Designing an antibody against an acidic face of acyl carrier protein

A surface that mixes carboxylates with exposed hydrocarbon poses a chemical problem: covering the hydrocarbon is favorable, but stripping water from the neighboring charges is costly. Acyl carrier protein (ACP) from Mycoplasmopsis presents such a site, mostly on helices, and our binder is an antibody Fv.

Target sequence: MNTREIIIKKLQNLTKVKFNEDSLLEDLKIDSLDLAELIIEAEQAFEISIDDNKLNDVKTVKDVILLIENSN

Starting heavy and light chains: VH: QVQLVQSGAEVKKPGASVKVSCKASGYTFTDYIIHWVRQAPGQGLEWMGYIFPRADYIKYHQNFKDRVTMTRDTSISTAYMELSRLRSDDTAVYYCAREQLVNRRRAGMGYWGQGTTVTVSS VL: DIVMSQSPSSLSASVGDRVTITCKSSQSIYRSNYGKNLLAWYQQKPGKSPKLLIYWASNRFSGVPDRFSGSGSGTDFTLTISSLQPEDFATYYCQQYLSDSTFGQGTKLEIK

This is the structural model for those sequences.
Amino acid sequence: MNTREIIIKKLQNLTKVKFNEDSLLEDLKIDSLDLAELIIEAEQAFEISIDDNKLNDVKTVKDVILLIENSN
Amino acid sequence: QVQLVQSGAEVKKPGASVKVSCKASGYTFTDYIIHWVRQAPGQGLEWMGYIFPRADYIKYHQNFKDRVTMTRDTSISTAYMELSRLRSDDTAVYYCAREQLVNRRRAGMGYWGQGTTVTVSS
Amino acid sequence: DIVMSQSPSSLSASVGDRVTITCKSSQSIYRSNYGKNLLAWYQQKPGKSPKLLIYWASNRFSGVPDRFSGSGSGTDFTLTISSLQPEDFATYYCQQYLSDSTFGQGTKLEIK
Repeated sequence: MNTREIIIKKLQNLTKVKFNEDSLLEDLKIDSLDLAELIIEAEQAFEISIDDNKLNDVKTVKDVILLIENSN
Repeated sequence: QVQLVQSGAEVKKPGASVKVSCKASGYTFTDYIIHWVRQAPGQGLEWMGYIFPRADYIKYHQNFKDRVTMTRDTSISTAYMELSRLRSDDTAVYYCAREQLVNRRRAGMGYWGQGTTVTVSS
Repeated sequence: DIVMSQSPSSLSASVGDRVTITCKSSQSIYRSNYGKNLLAWYQQKPGKSPKLLIYWASNRFSGVPDRFSGSGSGTDFTLTISSLQPEDFATYYCQQYLSDSTFGQGTKLEIK
């Protein structure tokens, strides 16, 4: 399972709302606690270090995917 | 070992503000959520909100949303809670607490500061 | 807010007694990606900070004696002390921490 697929599956477990890459995390009821948890898990699972400066810019599903993919 | 050391007791007038600090040691400060919890004399525990120090990922309880600000300074591993427009019923002990993680999953507030007594009196 | 209702508000018991404290949530606190109920129990002695006893409804925190156990499912949860010791005199709080956190009102355990 590639990085994108893993992230999408985890997001599907965090919300009951259907989404696409342009969906706002706020509209999915994904709060900052859910994001913090996902970031911690992703760094362990992919053995990456995510740039702290980019964490506050994450608004959409696409932003989450790119944040993690671009940190490999 | 994990340790949270809070700033000292404060006496304030109604309408003032108070800023309580919580200095963390013994772990990577930015990896764990810090909660703020207060306890009025003879009363139970009241959750005020949390901050994830790595990013300004913050949530305030509705009762405090308009008066509380939670911040941090990662260079000194310190979280802050500021409560403005103080009232006499804000008299309480204020705690910071670190969420523990078990297999990267949230597992309760495992480590607590010693508490900071804030007294608001006219 | 998810309301957490503890029962009883206070109780008196003797050393060696089995003590049961209950906590009821106003709605589910189950987190499906954990497969766990996000329910914790805390002990607080006068003038001291709370101490975590139980997380995920039934898991003991490090260093907690095995006389403390947690159970429950759905919205009904129980803390049990199987053989009460003198050092167990304290107030006990349940907490849900699904997203916003709420505490029960507390149960004061007094030794007869």

Numbering runs sequentially along each chain, without an antibody scheme. All structures and changes in binding here are computed, and none is confirmed by measurement. Each variant is built from, and compared with, the best design so far, called the template.

With light Arg31Lys in place, predicted binding is stronger than for the starting template. In CDR-L1, arginine forms salt bridges with target Asp34 and Glu37. Lysine keeps only Asp34, while heavy Arg106 takes up Glu37. This division of the acids may outweigh the loss of some heavy-chain contacts with target Leu33, Ile39 and Ile40. The variant becomes the template.

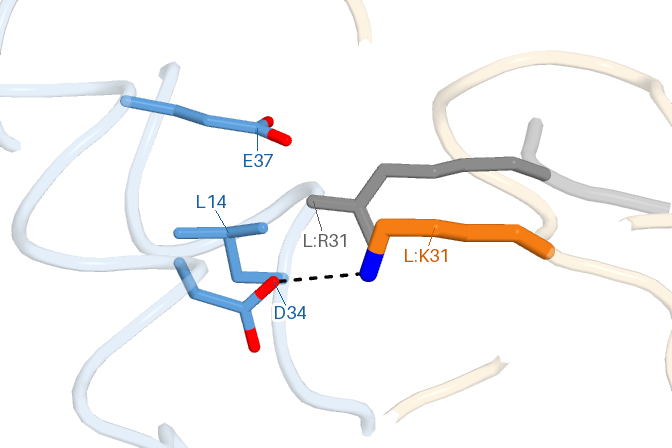
Light Arg31Lys near target Leu14, Asp34 and Glu37, with the old side chain gray, the new one orange and target residues blue. In every panel, a dashed line is a polar contact in that particular model; only those that persist from model to model count as bonds in the text.

Incorporating light Ser99Glu is predicted to reduce affinity. This CDR-L3 serine hydrogen-bonds to target Asp31, whereas glutamate puts a negative charge beside that acid and probably repels it. Heavy Arg54 also loses its hydrogen bond to the backbone of target Ile50. Serine stays.

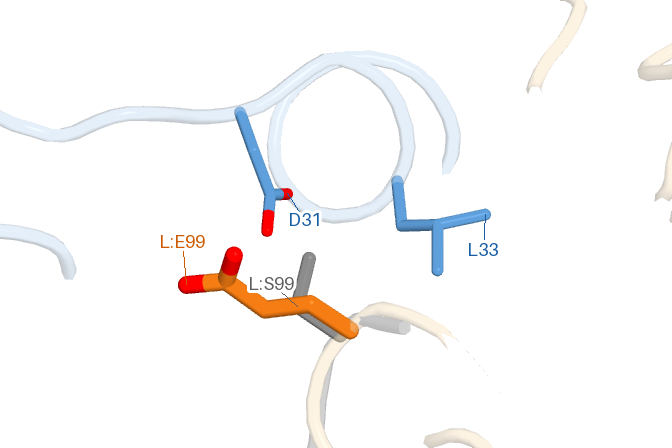
Light Ser99Glu near target Asp31 and Leu33.

Heavy Tyr50His, Phe52Leu and Ala55Ser together modify CDR-H2, and predicted affinity falls sharply. In the template, the tyrosine hydrogen-bonds to target Ser32 and rests against Leu33, the phenylalanine covers target Ala36 and Ile40, and the alanine meets target Leu55. The variant cannot be placed reliably on ACP, so its contacts are unknown, and no single mutation can be blamed. The template stands.

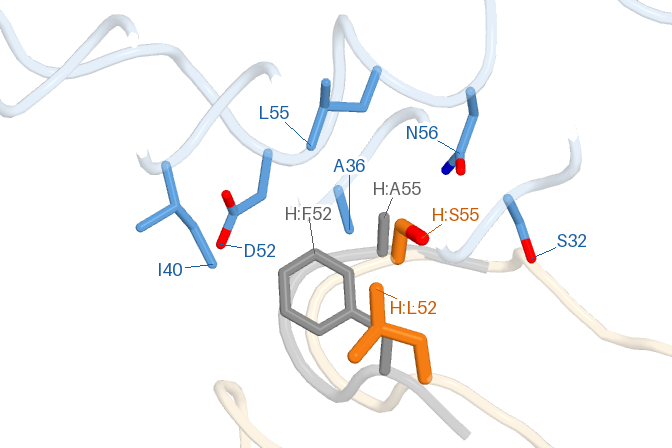
Heavy Phe52Leu and Ala55Ser near target Ser32, Ala36, Ile40 and Leu55.

Of the two, the template and the light Asn33Leu variant, the better predicted binder is the template, which we keep. Asparagine lies against target Asn13, and leucine reaches target Leu14 as well. The added contact does not explain the decline.

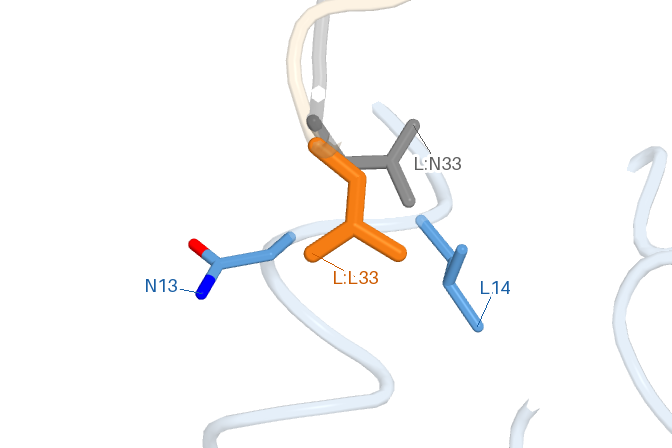
Light Asn33Leu near target Asn13 and Leu14.

Weaker binding is computed for light Asn33Thr. Threonine still meets target Asn13, but heavy Tyr57 loses its contact with target Ser32 and its hydrogen bond to the backbone of target Leu55. Since leucine also falls short, asparagine's shape or amide may suit this loop, and it is retained.

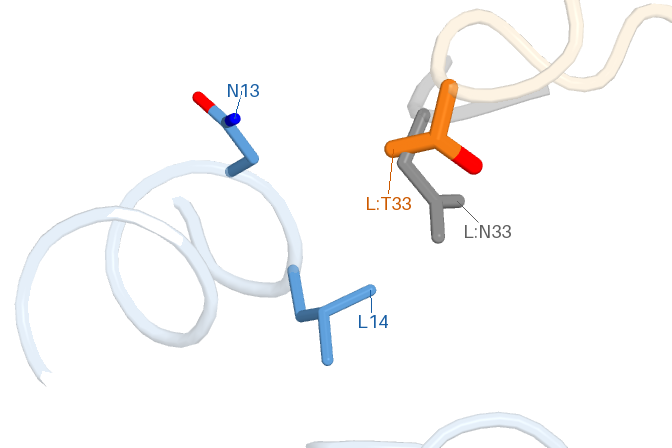
Light Asn33Thr near target Asn13 and Leu14.

With heavy Ala55Trp in place, modelled binding is far stronger than for the template. Alanine reaches only target Leu55. Tryptophan spreads across target Ala36, Ile39, Ile40, Ile50, Asp52 and Leu55, and hydrogen-bonds to that aspartate. An indole plausibly suits this patch because it pairs a broad nonpolar face with an NH for the bordering acid. Elsewhere, heavy Lys59 gains a salt bridge with target Asp31, while heavy Tyr50 and Arg54 give up hydrogen bonds. This variant is the new template.

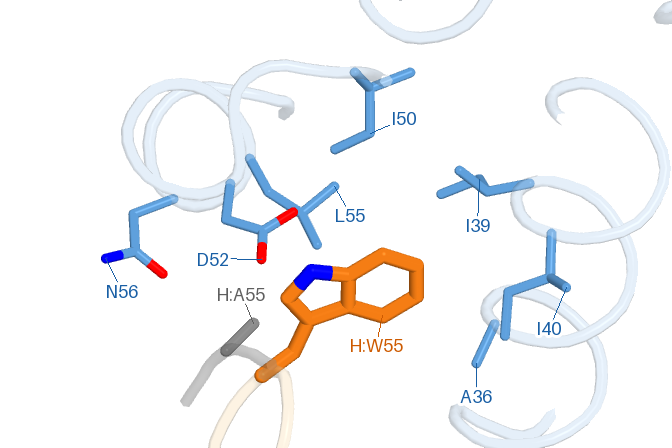
Heavy Ala55Trp near target Ala36, Ile39, Ile40, Ile50, Asp52 and Leu55.

Incorporating heavy Phe52Met and Arg54Phe with light Tyr34Asn is expected to reduce affinity greatly. The template's phenylalanine covers target Ala36 and Ile40, its arginine pairs with target Glu43 and Asp52, and its tyrosine hydrogen-bonds to target Glu37. No trustworthy complex emerges for the variant. Lost charge pairing is a possible cause, though not an isolated one, and the mutations are dropped.

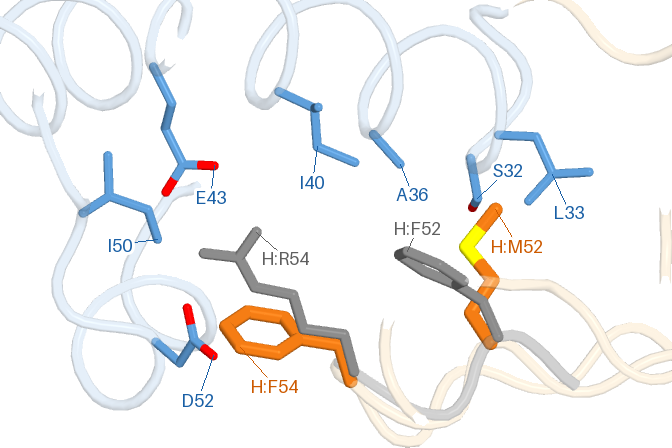
Heavy Arg54Phe and Phe52Met, overlaid on the template's pose, near target Ala36, Ile40, Glu43 and Asp52.

Heavy Ile33Ala trims a CDR-H1 side chain, and predicted affinity holds steady. Both residues touch target Leu33. Heavy Tyr50 gains hydrogen bonds to target Asp31 and the Leu33 backbone, and heavy Phe52 now reaches that leucine, but heavy Trp55 loses target Ile50. These shifts may cancel. The template is unchanged.

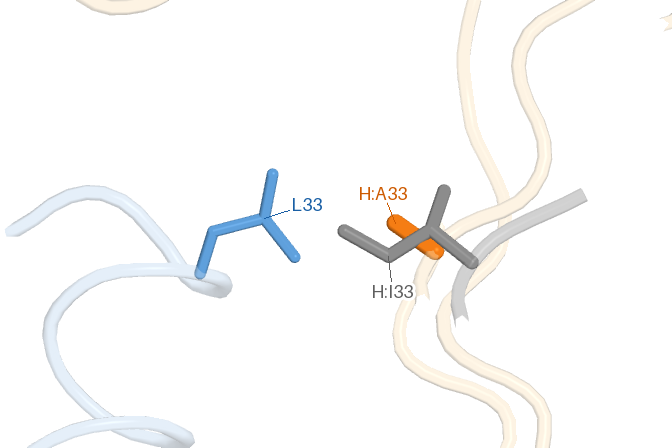
Heavy Ile33Ala near target Leu33.

Between the template and the heavy Tyr57Leu variant, neither is predicted to bind better. Tyrosine sits against target Ser32 and Ala36, which leucine only grazes, suggesting that the ring contributes little in this setting. We keep the template.

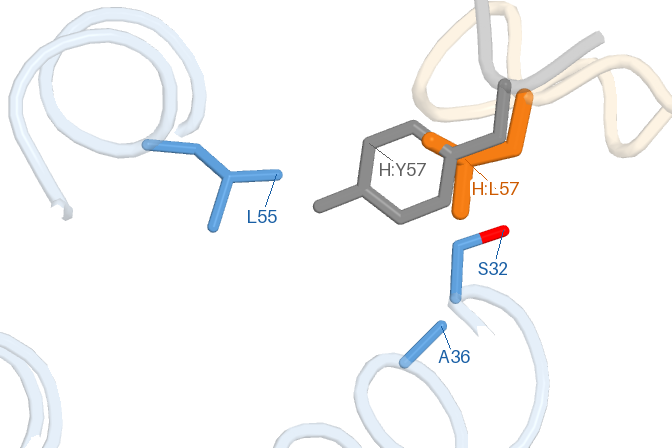
Heavy Tyr57Leu near target Ser32, Ala36 and Leu55.

Much weaker binding is computed for light Lys31Tyr. Lysine forms a salt bridge with target Asp34, which a bulky, neutral ring cannot reproduce. The variant's position on ACP is uncertain, but the ranking of lysine, arginine and tyrosine suggests that positive charge matters here. Lysine stays.

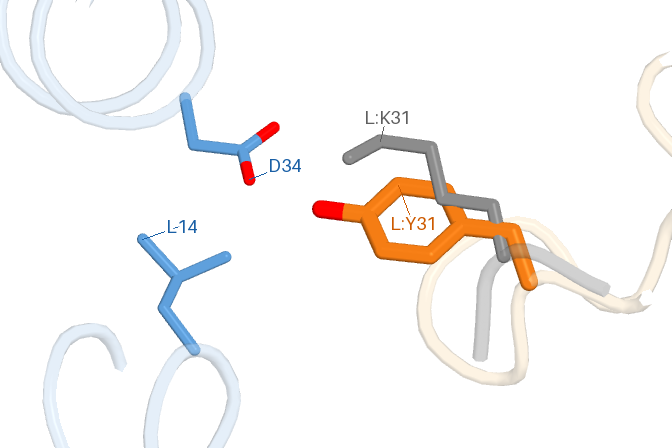
Light Lys31Tyr, overlaid on the template's pose, near target Leu14 and Asp34.

With heavy Ile33Ala, Tyr57Leu and Glu99Asp in place, predicted binding is stronger than for the template. Alanine keeps the contact with target Leu33, and leucine keeps target Ser32 but not Ala36. Aspartate brushes target Leu33, where glutamate has no consistent contact. Heavy Tyr50 now settles against target Ser32 and hydrogen-bonds to target Asp31 and the Leu33 backbone, perhaps because smaller neighbors give it room. The first two mutations are neutral separately, but Glu99Asp is not tested alone, so the credit belongs to the combination. All three enter the template.

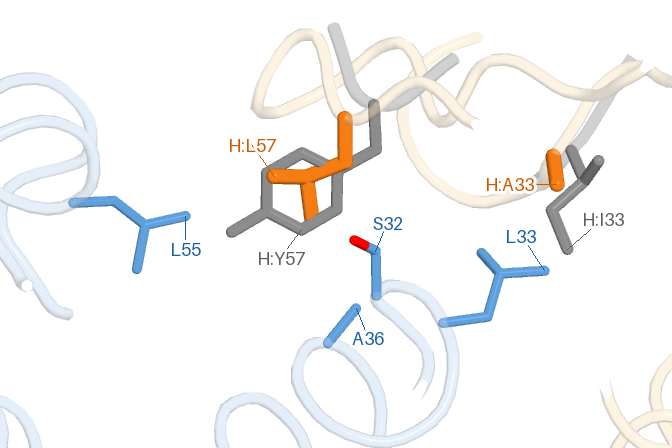
Heavy Tyr57Leu and Ile33Ala near target Ser32, Leu33, Ala36 and Leu55.

Incorporating heavy Tyr50Ala and Arg104Pro with light Ser99Met is predicted to cut affinity severely. The tyrosine's hydrogen bonds and packing along target Asp31, Ser32 and Leu33 shrink to a glancing contact with the leucine. Proline lies against target Ala36 and Glu37, without arginine's hydrogen bond to target Gln44, and methionine loses serine's hold on target Asp31. The combined loss of polar contacts is a likely cause. None is adopted.

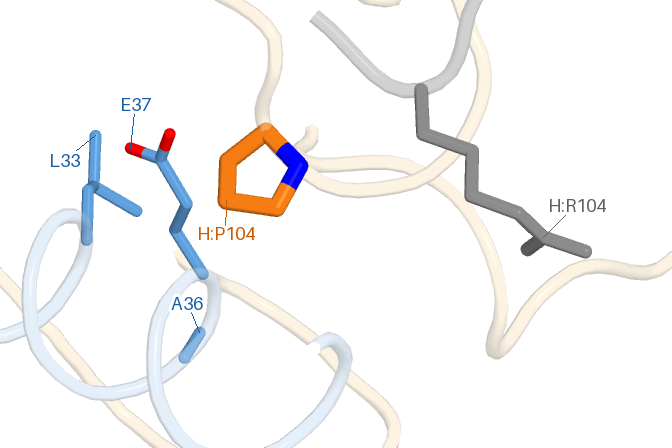
Heavy Arg104Pro near target Leu33, Ala36 and Glu37, with the template overlaid on the variant's pose.

When heavy Arg104Gly and Arg106Trp and light Ser99Arg modify the binder, its computed affinity falls steeply. Glycine gives up target Gln44 and only skims Glu37. Tryptophan still covers target Leu33 and adds a hydrogen bond to its backbone, but the salt bridges to target Asp34 and Glu37 vanish. The new light-chain arginine finds no steady partner, although serine there bonds to target Asp31: an opposite charge does not guarantee a salt bridge. The template remains.

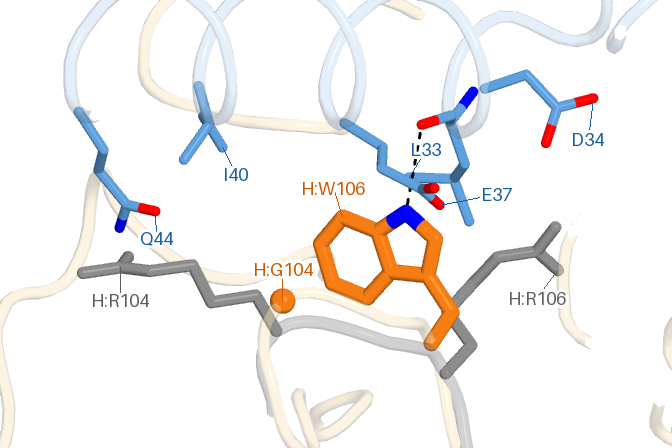
Heavy Arg106Trp and Arg104Gly near target Leu33, Asp34, Glu37 and Gln44.

Of the template and a variant carrying heavy Phe52Asp and Leu57Phe with light Asn59Thr, the template is by far the better predicted binder, and it stays. The variant sits differently on ACP. Heavy Phe52 covers target Leu33, Ala36 and Ile40, whereas aspartate hydrogen-bonds to target Ser32 and approaches the like charge of Asp31. Heavy position 57 shifts from target Ser32 to Lys29, Ile30 and Asp31, and light position 59 has no lasting contact in either form. Replacing a ring with a charge over a nonpolar patch may drive the rearrangement.

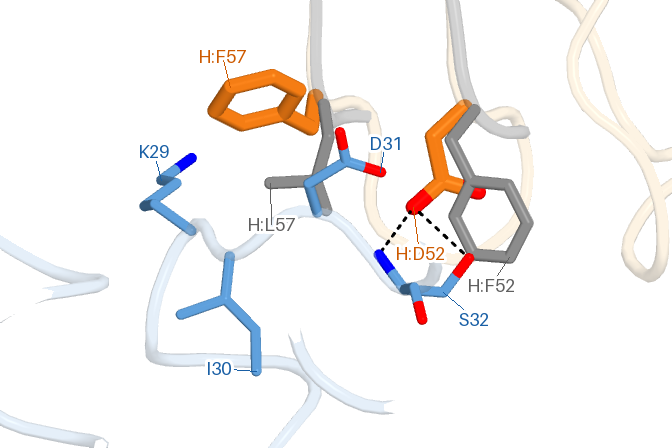
Heavy Phe52Asp and Leu57Phe near target Lys29, Ile30, Asp31 and Ser32, with the template overlaid on the variant's pose.

For heavy Leu57Glu and Arg106His with light Lys31Pro, the computed result is far weaker binding. These mutations replace the leucine beside target Ser32 with an acid and remove the cations paired with target Asp34 and Glu37. Poorer charge complementarity is plausible, but there is no dependable structure to check it against. The variant is set aside.

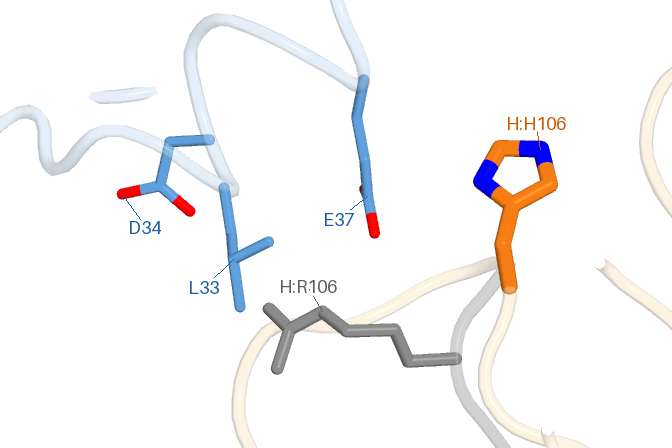
Heavy Arg106His near target Leu33, Asp34 and Glu37.

With heavy Tyr50Phe, Arg54Trp and Asp99Glu in place, modelled binding is much weaker than for the template. The variant lacks the tyrosine hydroxyl that can bond around target Asp31 and the charge that pairs with target Glu43 and Asp52, and it lengthens the acid near target Leu33. Its placement is too uncertain to show new contacts, and the three effects cannot be separated. The template stands.

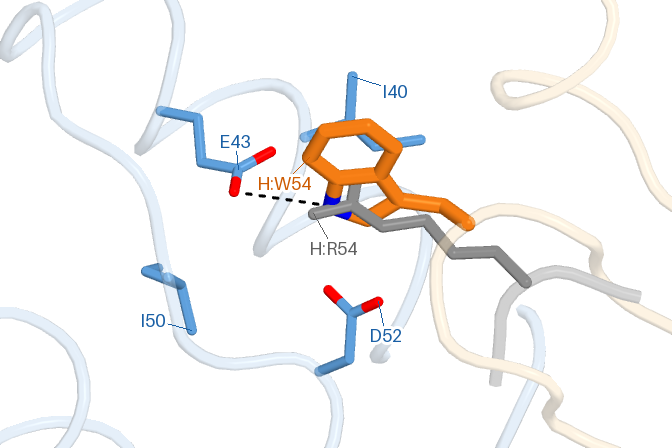
Heavy Arg54Trp near target Ile40, Glu43, Ile50 and Asp52.

Incorporating light Tyr34Thr is expected to reduce affinity. Tyrosine lies along target Glu37 and hydrogen-bonds to it, while threonine, probably too short, makes no stable contact. Gains elsewhere, including a salt bridge from heavy Arg105 to target Glu41, apparently do not compensate. Tyrosine is retained.

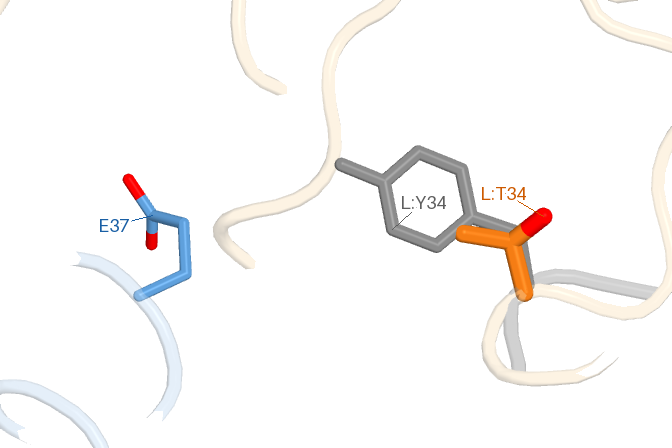
Light Tyr34Thr near target Glu37.

Heavy Arg106Asn alters CDR-H3, and predicted affinity drops sharply. Arginine rests on target Leu33 while bridging to target Asp34 and Glu37, serving both chemistries of the site. The variant yields no reliable bound arrangement, but a short, neutral amide seems unlikely to do both jobs. Arginine stays.

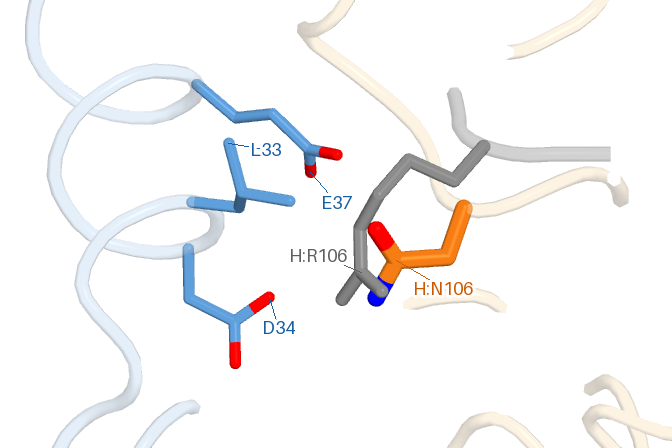
Heavy Arg106Asn, overlaid on the template's pose, near target Leu33, Asp34 and Glu37.

The best design of the series carries light Arg31Lys and heavy Ile33Ala, Ala55Trp, Tyr57Leu and Glu99Asp. It is predicted to bind far better than the starting design, and its interface is modelled with confidence.

Final heavy and light chains: VH: QVQLVQSGAEVKKPGASVKVSCKASGYTFTDYAIHWVRQAPGQGLEWMGYIFPRWDLIKYHQNFKDRVTMTRDTSISTAYMELSRLRSDDTAVYYCARDQLVNRRRAGMGYWGQGTTVTVSS VL: DIVMSQSPSSLSASVGDRVTITCKSSQSIYKSNYGKNLLAWYQQKPGKSPKLLIYWASNRFSGVPDRFSGSGSGTDFTLTISSLQPEDFATYYCQQYLSDSTFGQGTKLEIK

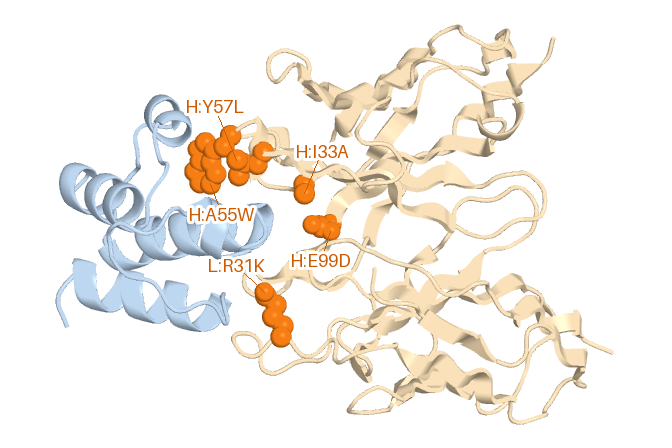
The whole final complex, with the target pale blue, the binder pale orange and side chains that differ from the start as orange spheres.

For this target, the predictions favor aromatic cover for the nonpolar patch, bordered by cations and hydrogen-bond donors. Tryptophan at heavy 55 gives the clearest single gain, and heavy Phe52 joins it over target Ala36 and Ile40. Single mutations also support heavy Arg106 and light Lys31 against the acidic pair of target Asp34 and Glu37, the long reach of light Tyr34, a small donor at light 99 and asparagine at light 33. Heavy Tyr50 bonds around target Asp31, and heavy Arg54 pairs with target Glu43 and Asp52, though these, like heavy Phe52 and Arg104, are tested only in combinations. Smaller side chains at heavy 33, 57 and 99 are favored as a group. The predictions argue against placing an acid beside target Asp31, removing paired cations, or assuming that an extra contact means tighter binding.